# Nanobody mutations against a WXG100 family protein

The target was a WXG100 family type VII secretion target from Agromyces, possibly a single domain of it.

Target sequence: MQDAPPPAVPLALAGRTVTPELVDAARRHLVMLRALHEEVRLTVPTLCPPGTGAWRSAAADRYVERLDHLRDRLIGALGCLADASAALDERIRRMQAQLDAQHAAGGTGR

Starting nanobody, numbered sequentially like the target: EVQLQASGGGLVQAGGSLRLSCAASGRTFSLLQAAWFRQAPGKEREFVTAITGSGGSTSYTDSVKGRFTISRDNAKNTVYLEMNSLKPEDTAVYYCATGLWPAPGIEVKPSDVDYWGQGTQVTVSS

In silico complex, binder last:
């Protein structure tokens, strides 16, 4: 499914004209971003366990510090994915509205 | 760990306005998405609005679009809900929430929430 060929029209070239193929490609990309987000979100507890249990030492303390830093970086990555997904979703809505307007102006059936 | 405290509720006449605040503690608040939920008596807690960690994107349930505005000030670790043109059906306990949900264009479900605040009562009289 992710092996589908890219659209024939480059995204940069489509700044004035929107095609159904371009919208479909953008929607597939949004699905992929959401899937990645959920995969990372669900793995955070397994990658960053809550502590060391009965292990108590200076080494255990440093390990916990490293886990906290990793967790914060993963939370930051999830924030970036949410922002990217939200921006793409908004762009897709604009593209779809433009496509609908093009079809209404041309008198074609949708 | 994040702790949330909602405030600003009260009694207001229909057509009036209120501003709710949700103060947060914790070092990662600015990285978390935030949302407001509400629960009317005898009903399930429902989604009202959400905002991304950066504040760059928002979403609203249909019944509040154009009347409610969510915003955040990450320097103050606070999320706001500006409620205008209030109606009696807006009467509810309002809860703030944060989490890591993948929510662009999708309303947040209560099960997606990682941290809940205490509620604040909003009552709109007719």
């Amino acid at each position: 499914m992710q092996d589908a060929p890219p659209p024939a029209v480059p995204l940069a070239l489509a700044g004035r004209t929107v095609t159904p193929e371009l919208v479909d490609a953008a929607r597939r990309h949004l699905v992929m971003l959401r899937a990645l987000h959920e995969e990372v979100r669900l793995t955070v507890p397994t990658l960053c366990p809550p502590g060391t249990g009965a292990w108590r030492s200076a080494a255990a303390d440093r390990y916990v510090e490293r886990l906290d830093h990793l967790r914060d970086r993963l939370i930051g990555a999830l924030g970036c994915l949410a922002d990217a997904s939200a921006a793409l979703d908004e762009r897709i809505r604009r593209m779809q509205a433009q496509l609908d307007a093009q079809h209404a102006a041309g008198g074609t059936g949708r | 760990e994040v702790q949330l405290q909602a405030s600003g509720g009260g009694l207001v006449q229909a057509g009036g306005s209120l501003r709710l605040s949700c103060a947060a503690s914790g070092r990662t608040f600015s990285l978390l998405q935030a949302a407001w939920f509400r629960q009317a008596p005898g009903k399930e807690r429902e989604f009202v609005t959400a905002i991304t960690g950066s504040g760059g994107s928002t979403s609203y349930t249909d019944s509040v679009k154009g009347r409610f505005t969510i915003s955040r000030d990450n320097a103050k670790n606070t999320v706001y809900l500006e409620m205008n043109s209030l109606k009696p059906e807006d009467t509810a306990v309002y809860y703030c929430a944060t989490g890591l949900w993948p929510a662009p264009g999708i309303e947040v479900k209560p099960s997606d929430v990682d941290y809940w605040g205490q509620g604040t009562q909003v009552t709109v009289s007719s």

All structures and binding effects here were computed, and only experiments could confirm them.

## Trial 1: threonine in place of Ser54, glutamate in place of Pro104

In the starting design, the first template, CDR2's Ser54 hydrogen-bonded to target Asp83, and CDR3's Pro104 grazed target Ser85, Ala86 and Asp89. The variant was predicted to be a far worse binder. No reliable pose emerged, though glutamate may have been repelled by Asp89.

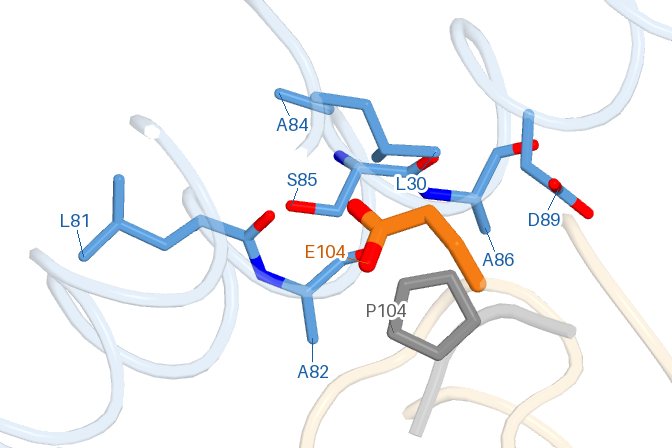
Glutamate in place of Pro104, overlaid on the template's pose near target Ser85, Ala86 and Asp89, with the old side chain gray, the new orange and target residues blue. In every panel, a dashed line is a polar contact in that particular model; the text follows the consensus of the predictions, so the two can differ.

## Trial 2: valine in place of Tyr115

Tyr115 in CDR3 had no consistent target contact. The predicted effect on affinity was detrimental. The variant's placement was uncertain, and the contacts offered no explanation.

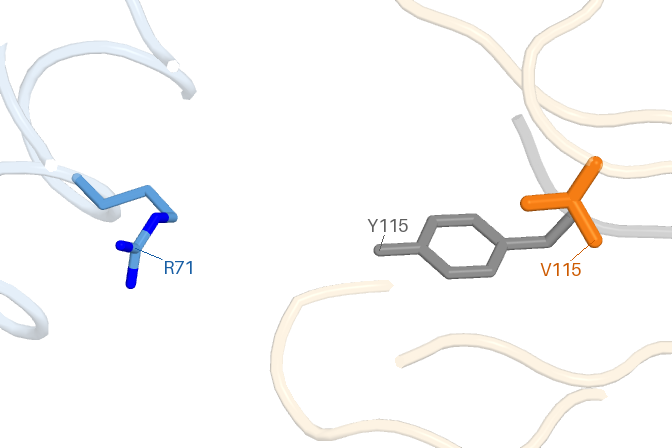
Valine in place of Tyr115, with target Arg71.

## Trial 3: phenylalanine in place of Thr52, aspartate in place of Pro102

Thr52 brushed target Ala82, Asp83 and Ala86, while Pro102 rested against target His37. The computed consequence for complex formation was a large loss. With no dependable pose, crowding by phenylalanine and loss of proline's rigidity were both possible causes.

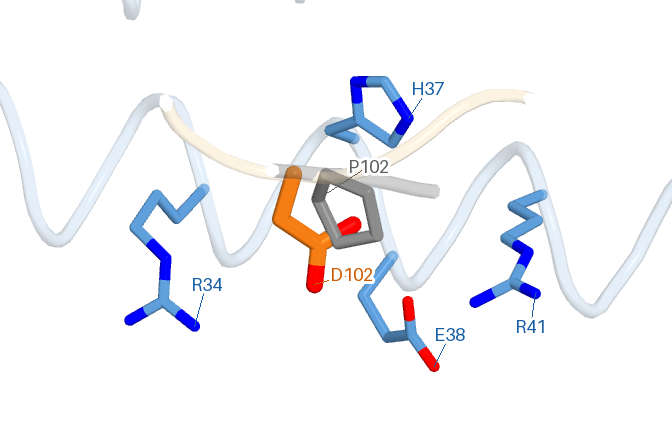
Aspartate in place of Pro102, overlaid on the template's pose near target His37 and Glu38.

## Trial 4: aspartate in place of Ser57, valine in place of Ile106

Ser57 skimmed target Ala86, and Ile106 lay against target Arg34. This variant was predicted to bind far worse than the template. It found no convincing pose; valine may have been too short for Arg34, or aspartate unwelcome near an acidic helix.

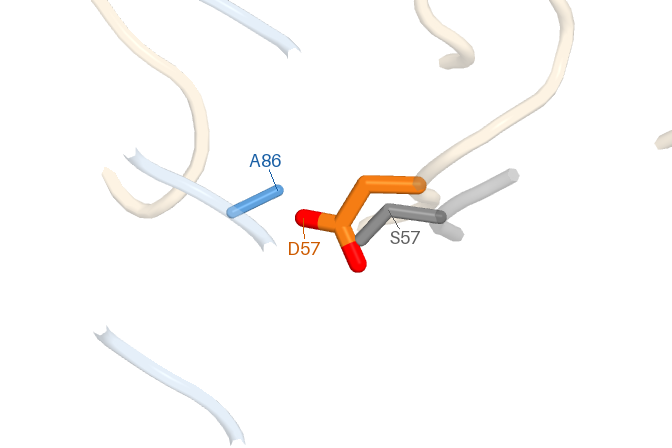
Aspartate in place of Ser57, with target Ala86.

## Trial 5: lysine in place of Leu31, threonine in place of Leu100

CDR1's Leu31 covered target Ile75 and Gly76. CDR3's Leu100 contacted target Arg41, Ile75 and Leu78, and its backbone hydrogen-bonded to target His37. The expected effect on affinity was beneficial, and this variant became the template.

Thr100 kept all of leucine's contacts, and Lys31 stayed against Gly76. The binder's Leu32 now reached Ile75, and its Ala103 reached target Ala86. Compact threonine may have let the loops settle closer, while lysine could suit the acidic surroundings, but neither mutation was tested alone.

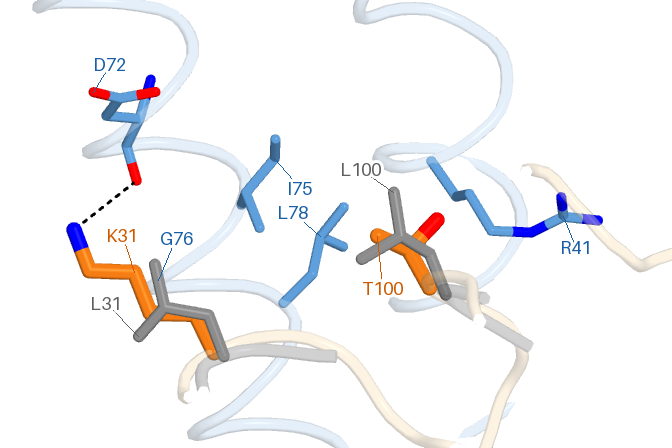
Threonine in place of Leu100 and lysine in place of Leu31, with target Arg41, Ile75, Gly76 and Leu78.

## Trial 6: glutamine in place of Thr100, leucine in place of Ile106

Thr100 sat among target His37, Arg41, Ile75 and Leu78, and Ile106 met target Arg34. A large loss in complex formation was predicted. No trustworthy pose remained; perhaps glutamine's polar tip suited Ile75 and Leu78 poorly, or leucine's different branching mattered.

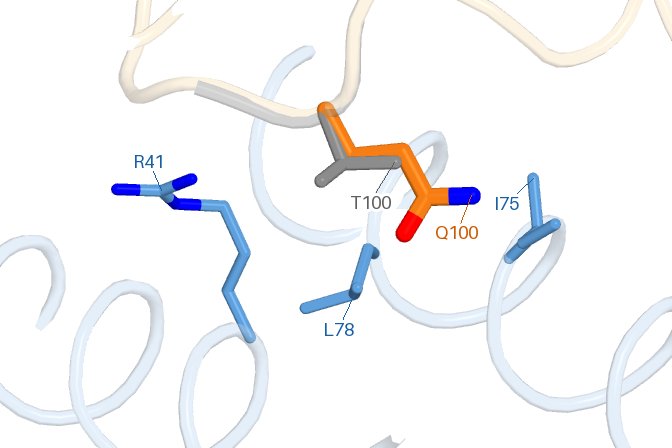
Glutamine in place of Thr100, overlaid on the template's pose near target Arg41, Ile75 and Leu78.

## Trial 7: tryptophan in place of Thr100, glutamate in place of Pro102

Both original residues engaged target His37, Thr100 through its backbone and Pro102 through packing. The modelled variant was a far worse binder than the template. Its pose was unresolved, but tryptophan may have been too bulky, and glutamate could have been repelled by target Glu38.

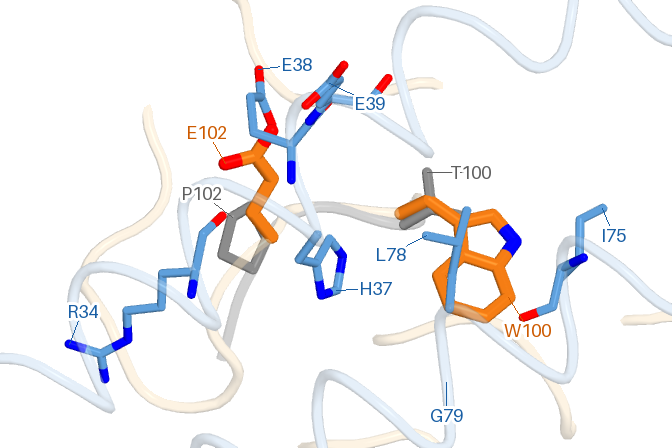
Tryptophan in place of Thr100 and glutamate in place of Pro102, overlaid on the template's pose near target His37, Glu38 and Leu78.

## Trial 8: asparagine in place of both Trp101 and Ala103

Trp101's backbone hydrogen-bonded to target His37, and Ala103 lay against target Ser85 and Ala86. The predicted effect on affinity was strongly detrimental. The binder shifted: Asn103 hydrogen-bonded to target Arg34, but Asn101 only grazed His37 and Arg41, and Pro102 left His37. The new bond apparently could not offset that weakened hold.

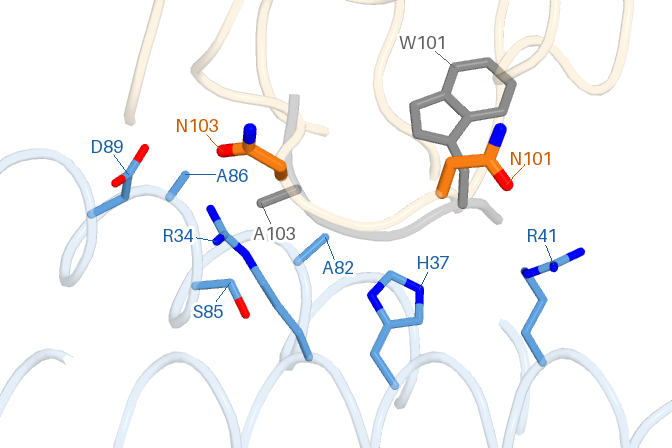
Asparagine in place of Trp101 and Ala103, with target Arg34, His37 and Ala86.

## Trial 9: glutamate in place of Thr100, histidine in place of Trp101

Both original backbones hydrogen-bonded to target His37. The computed consequence for complex formation was a loss. His101 kept its bond, but Glu100's backbone switched to target Arg41. Pro102 also moved to Arg41, and Ala103 left target Ala86 for Arg34 and His37. This rearrangement, or a charge beside target Ile75 and Leu78, may have been costly.

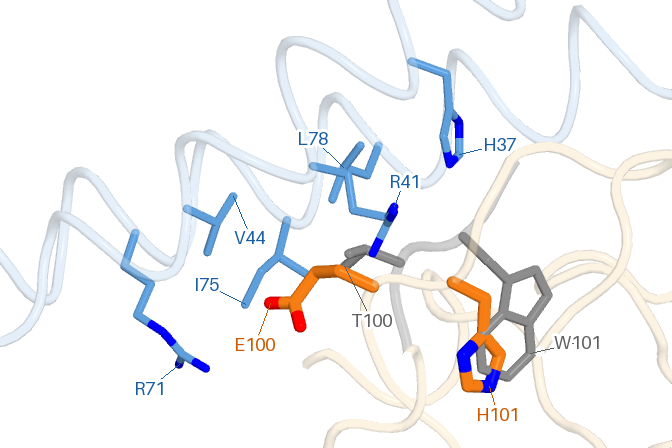
Glutamate in place of Thr100 and histidine in place of Trp101, with target His37, Arg41, Ile75 and Leu78.

## Trial 10: lysine in place of Thr52, asparagine in place of Ser54

Thr52 lightly touched target Asp83, to which Ser54 hydrogen-bonded. The variant was predicted to bind far worse than the template. No credible pose formed, possibly because lysine lacked room despite its complementary charge.

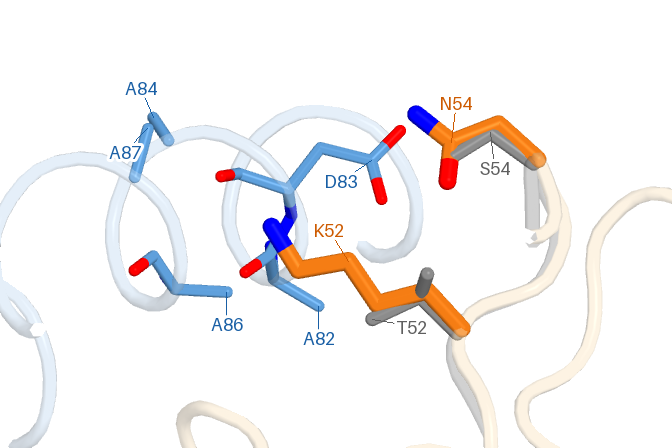
Lysine in place of Thr52 and asparagine in place of Ser54, overlaid on the template's pose near target Asp83 and Ala86.

## Trial 11: asparagine in place of Ser54, proline in place of Ala103

Ser54 hydrogen-bonded to target Asp83, and Ala103 contacted target Ser85 and Ala86. The expected effect on affinity was favorable, making this the new template.

Asn54 lay against Asp83 without the hydrogen bond. Pro103 covered target Ala82 and Ala86 and made a backbone hydrogen bond to target Arg34, while Trp101 lost its bond to target His37. Proline may have stiffened CDR3 while fitting the small alanines, though the credit could not be divided. Asn54's acceptance here cast suspicion on Lys52 in the previous trial.

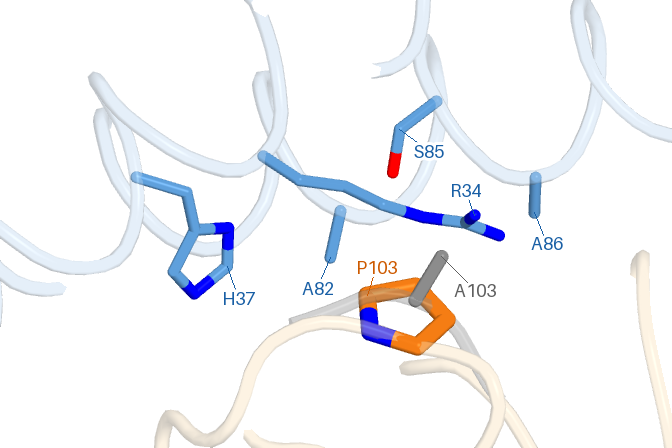
Proline in place of Ala103, with target Arg34, Ala82 and Ala86.

## Trial 12: isoleucine in place of Lys31, lysine in place of Asn54

Lys31 spanned target Ile75 and Gly76, and Asn54 leaned on target Asp83. Complex formation showed a large predicted loss. Ile31 touched only Ile75, which the binder's Thr28 lost, and Lys54 met Asp83 without forming a salt bridge. Branched isoleucine may have seated CDR1 poorly, with no charge pair to compensate.

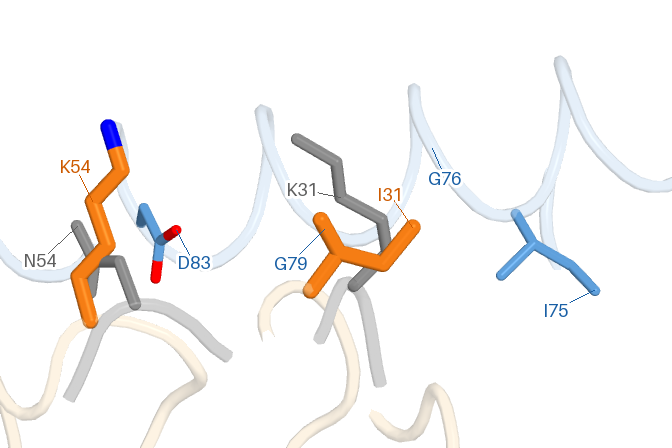
Isoleucine in place of Lys31 and lysine in place of Asn54, with target Ile75, Gly76 and Asp83.

## Trial 13: glutamine in place of Trp101, serine in place of Pro103

Trp101 only skimmed target His37 and Arg41, whereas Pro103 engaged target Arg34, Ala82 and Ala86. The variant was modelled as a far worse binder. It lacked a reliable pose, perhaps because losing both rings loosened CDR3.

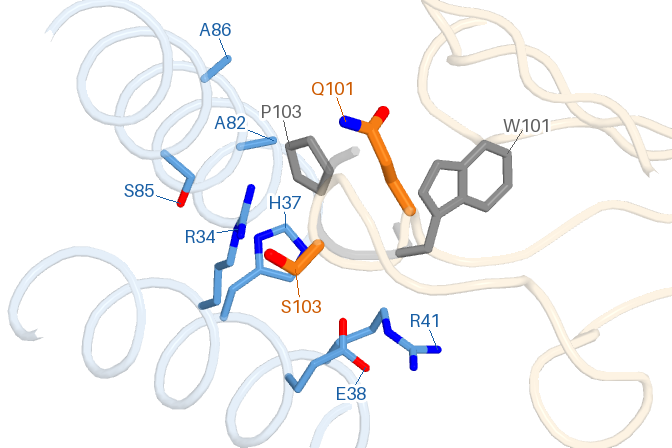
Glutamine in place of Trp101 and serine in place of Pro103, with target Arg34, His37 and Ala86.

## Trial 14: aspartate in place of Gly53

Gly53 made only glancing contact with target Asp83. The predicted effect on affinity was strongly detrimental. The new carboxylate sat close to Asp83, and repulsion was the likely cause. CDR1 also suffered, with Thr28 leaving target Ile75 and Lys31 leaving target Gly76.

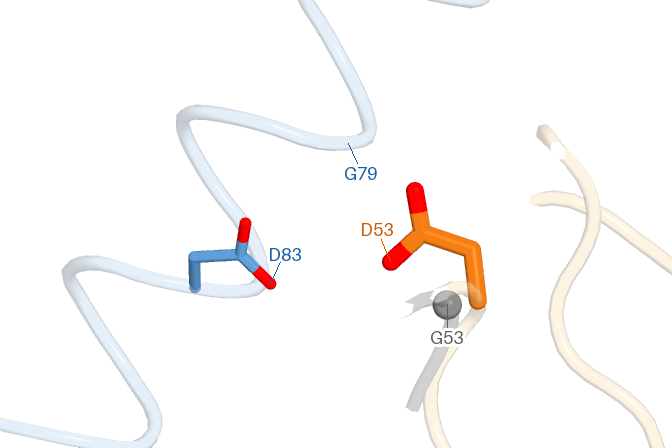
Aspartate in place of Gly53, with target Gly79 and Asp83.

## Trial 15: glutamine in place of Arg27, arginine in place of Asp112

Arg27 formed a salt bridge with target Asp72. Asp112, originally paired with target Arg41, now scarcely reached it. The computed result was a large loss in complex formation. Gln27 only brushed Asp72, and Arg112 put positive charge beside Arg41. These changes probably outweighed the hydrogen bonds gained from Asn54 to target Asp83 and from Trp101 to target His37.

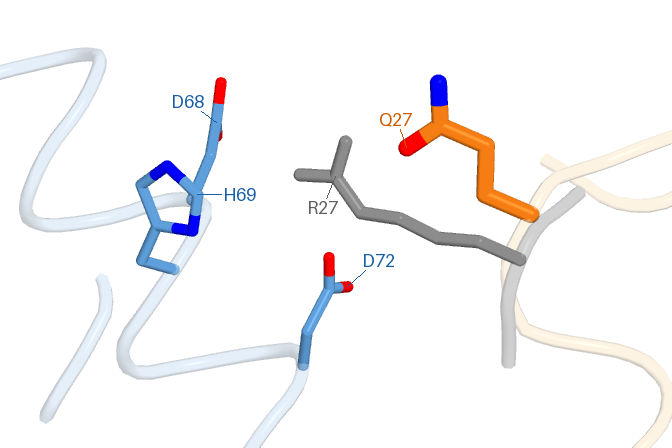
Glutamine in place of Arg27, with target Asp68 and Asp72.

## Trial 16: asparagine in place of Lys31, alanine in place of Pro103

Lys31 covered target Ile75 and Gly76, and Pro103 engaged target Arg34, Ala82 and Ala86. The variant was predicted to bind about as well as the template, which was retained.

Asn31 preserved both contacts, and Ala103 lost only Ala86. Trp101 regained its bond to target His37 and Pro104 reached target Asp89, but Thr28 left target Asp72 and Ile75, and Arg27 approached the like-charged target Arg71. Gains and losses seemingly cancelled, so neither lysine nor proline appeared indispensable.

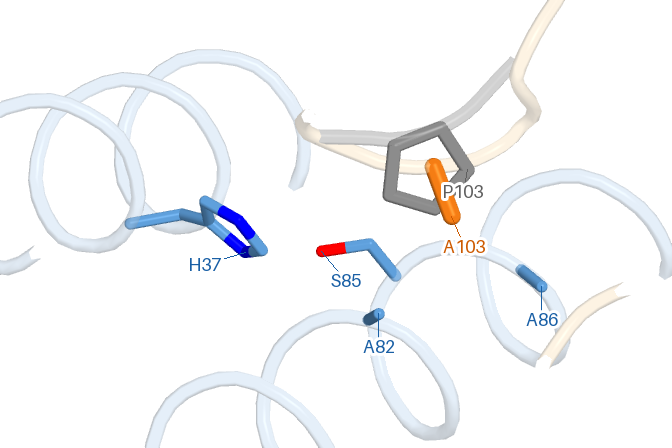
Alanine in place of Pro103, with target Ala82 and Ala86.

## Trial 17: serine in place of Asn54, leucine in place of Pro102

Asn54 rested on target Asp83, and Pro102 on target His37. The expected effect on affinity was detrimental. Ser54 restored the Asp83 hydrogen bond and Leu102 contacted both His37 and target Arg34, but Pro103 lost its backbone bond to Arg34. Proline's hold on the loop's shape may have mattered more than the added contact.

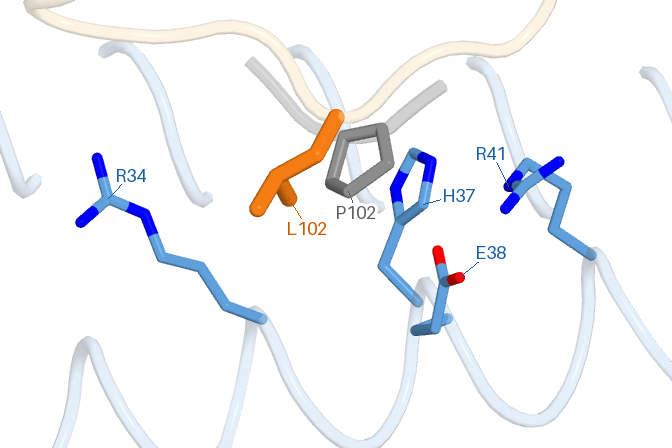
Leucine in place of Pro102, with target Arg34 and His37.

## Trial 18: proline in place of Gly53

Gly53 just reached target Asp83. The predicted consequence for complex formation was a gain, and the mutation was kept. Pro53 nestled against target Gly79, Ala82 and Asp83, and Asn54 gained a backbone hydrogen bond to Asp83. The uncharged ring probably filled space over the helix and steadied CDR2, without the repulsion aspartate had brought.

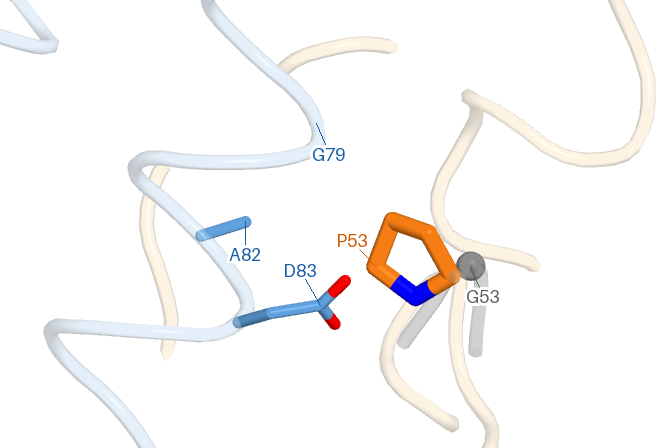
Proline in place of Gly53, with target Gly79, Ala82 and Asp83.

## The overall design and the target's preferences

The best design carried Lys31, Pro53, Asn54, Thr100 and Pro103. It was predicted to bind far better than the starting nanobody, with moderate confidence in its interface.

Final sequence: EVQLQASGGGLVQAGGSLRLSCAASGRTFSKLQAAWFRQAPGKEREFVTAITPNGGSTSYTDSVKGRFTISRDNAKNTVYLEMNSLKPEDTAVYYCATGTWPPPGIEVKPSDVDYWGQGTQVTVSS

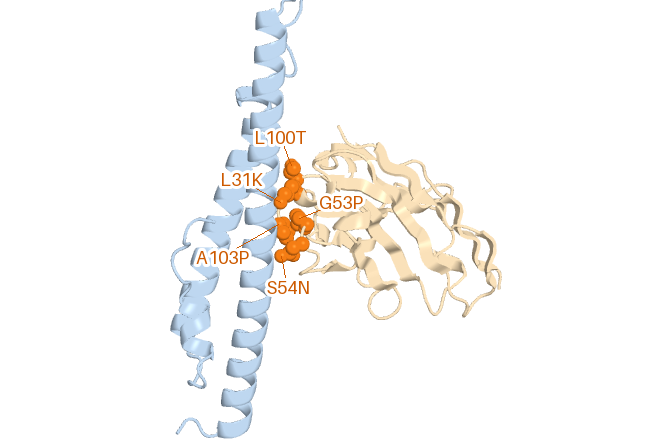
The final complex, with the target pale blue, the binder pale orange and mutated side chains as orange spheres.

The predictions favored compact, rigid residues against this helical surface. Binder position 53 gave the clearest evidence, preferring proline over target Gly79, Ala82 and Asp83, with asparagine at 54 alongside. In CDR3, they favored threonine at 100 against target His37, Arg41 and Leu78, proline at 102 against His37, and proline or alanine at 103 near target Arg34 and Ala82. In CDR1, they favored arginine at 27 for target Asp72 and lysine or asparagine at 31 over target Ile75 and Gly76, supported by Thr28 and Leu32.

They disfavored an acid beside target Asp83 and replacing Tyr115. More tentatively, since these mutations came in pairs, they argued against positive charge beside target Arg41, large residues at binder position 52, glutamine, glutamate or tryptophan at 100, and replacing Trp101, Pro102 or Ile106.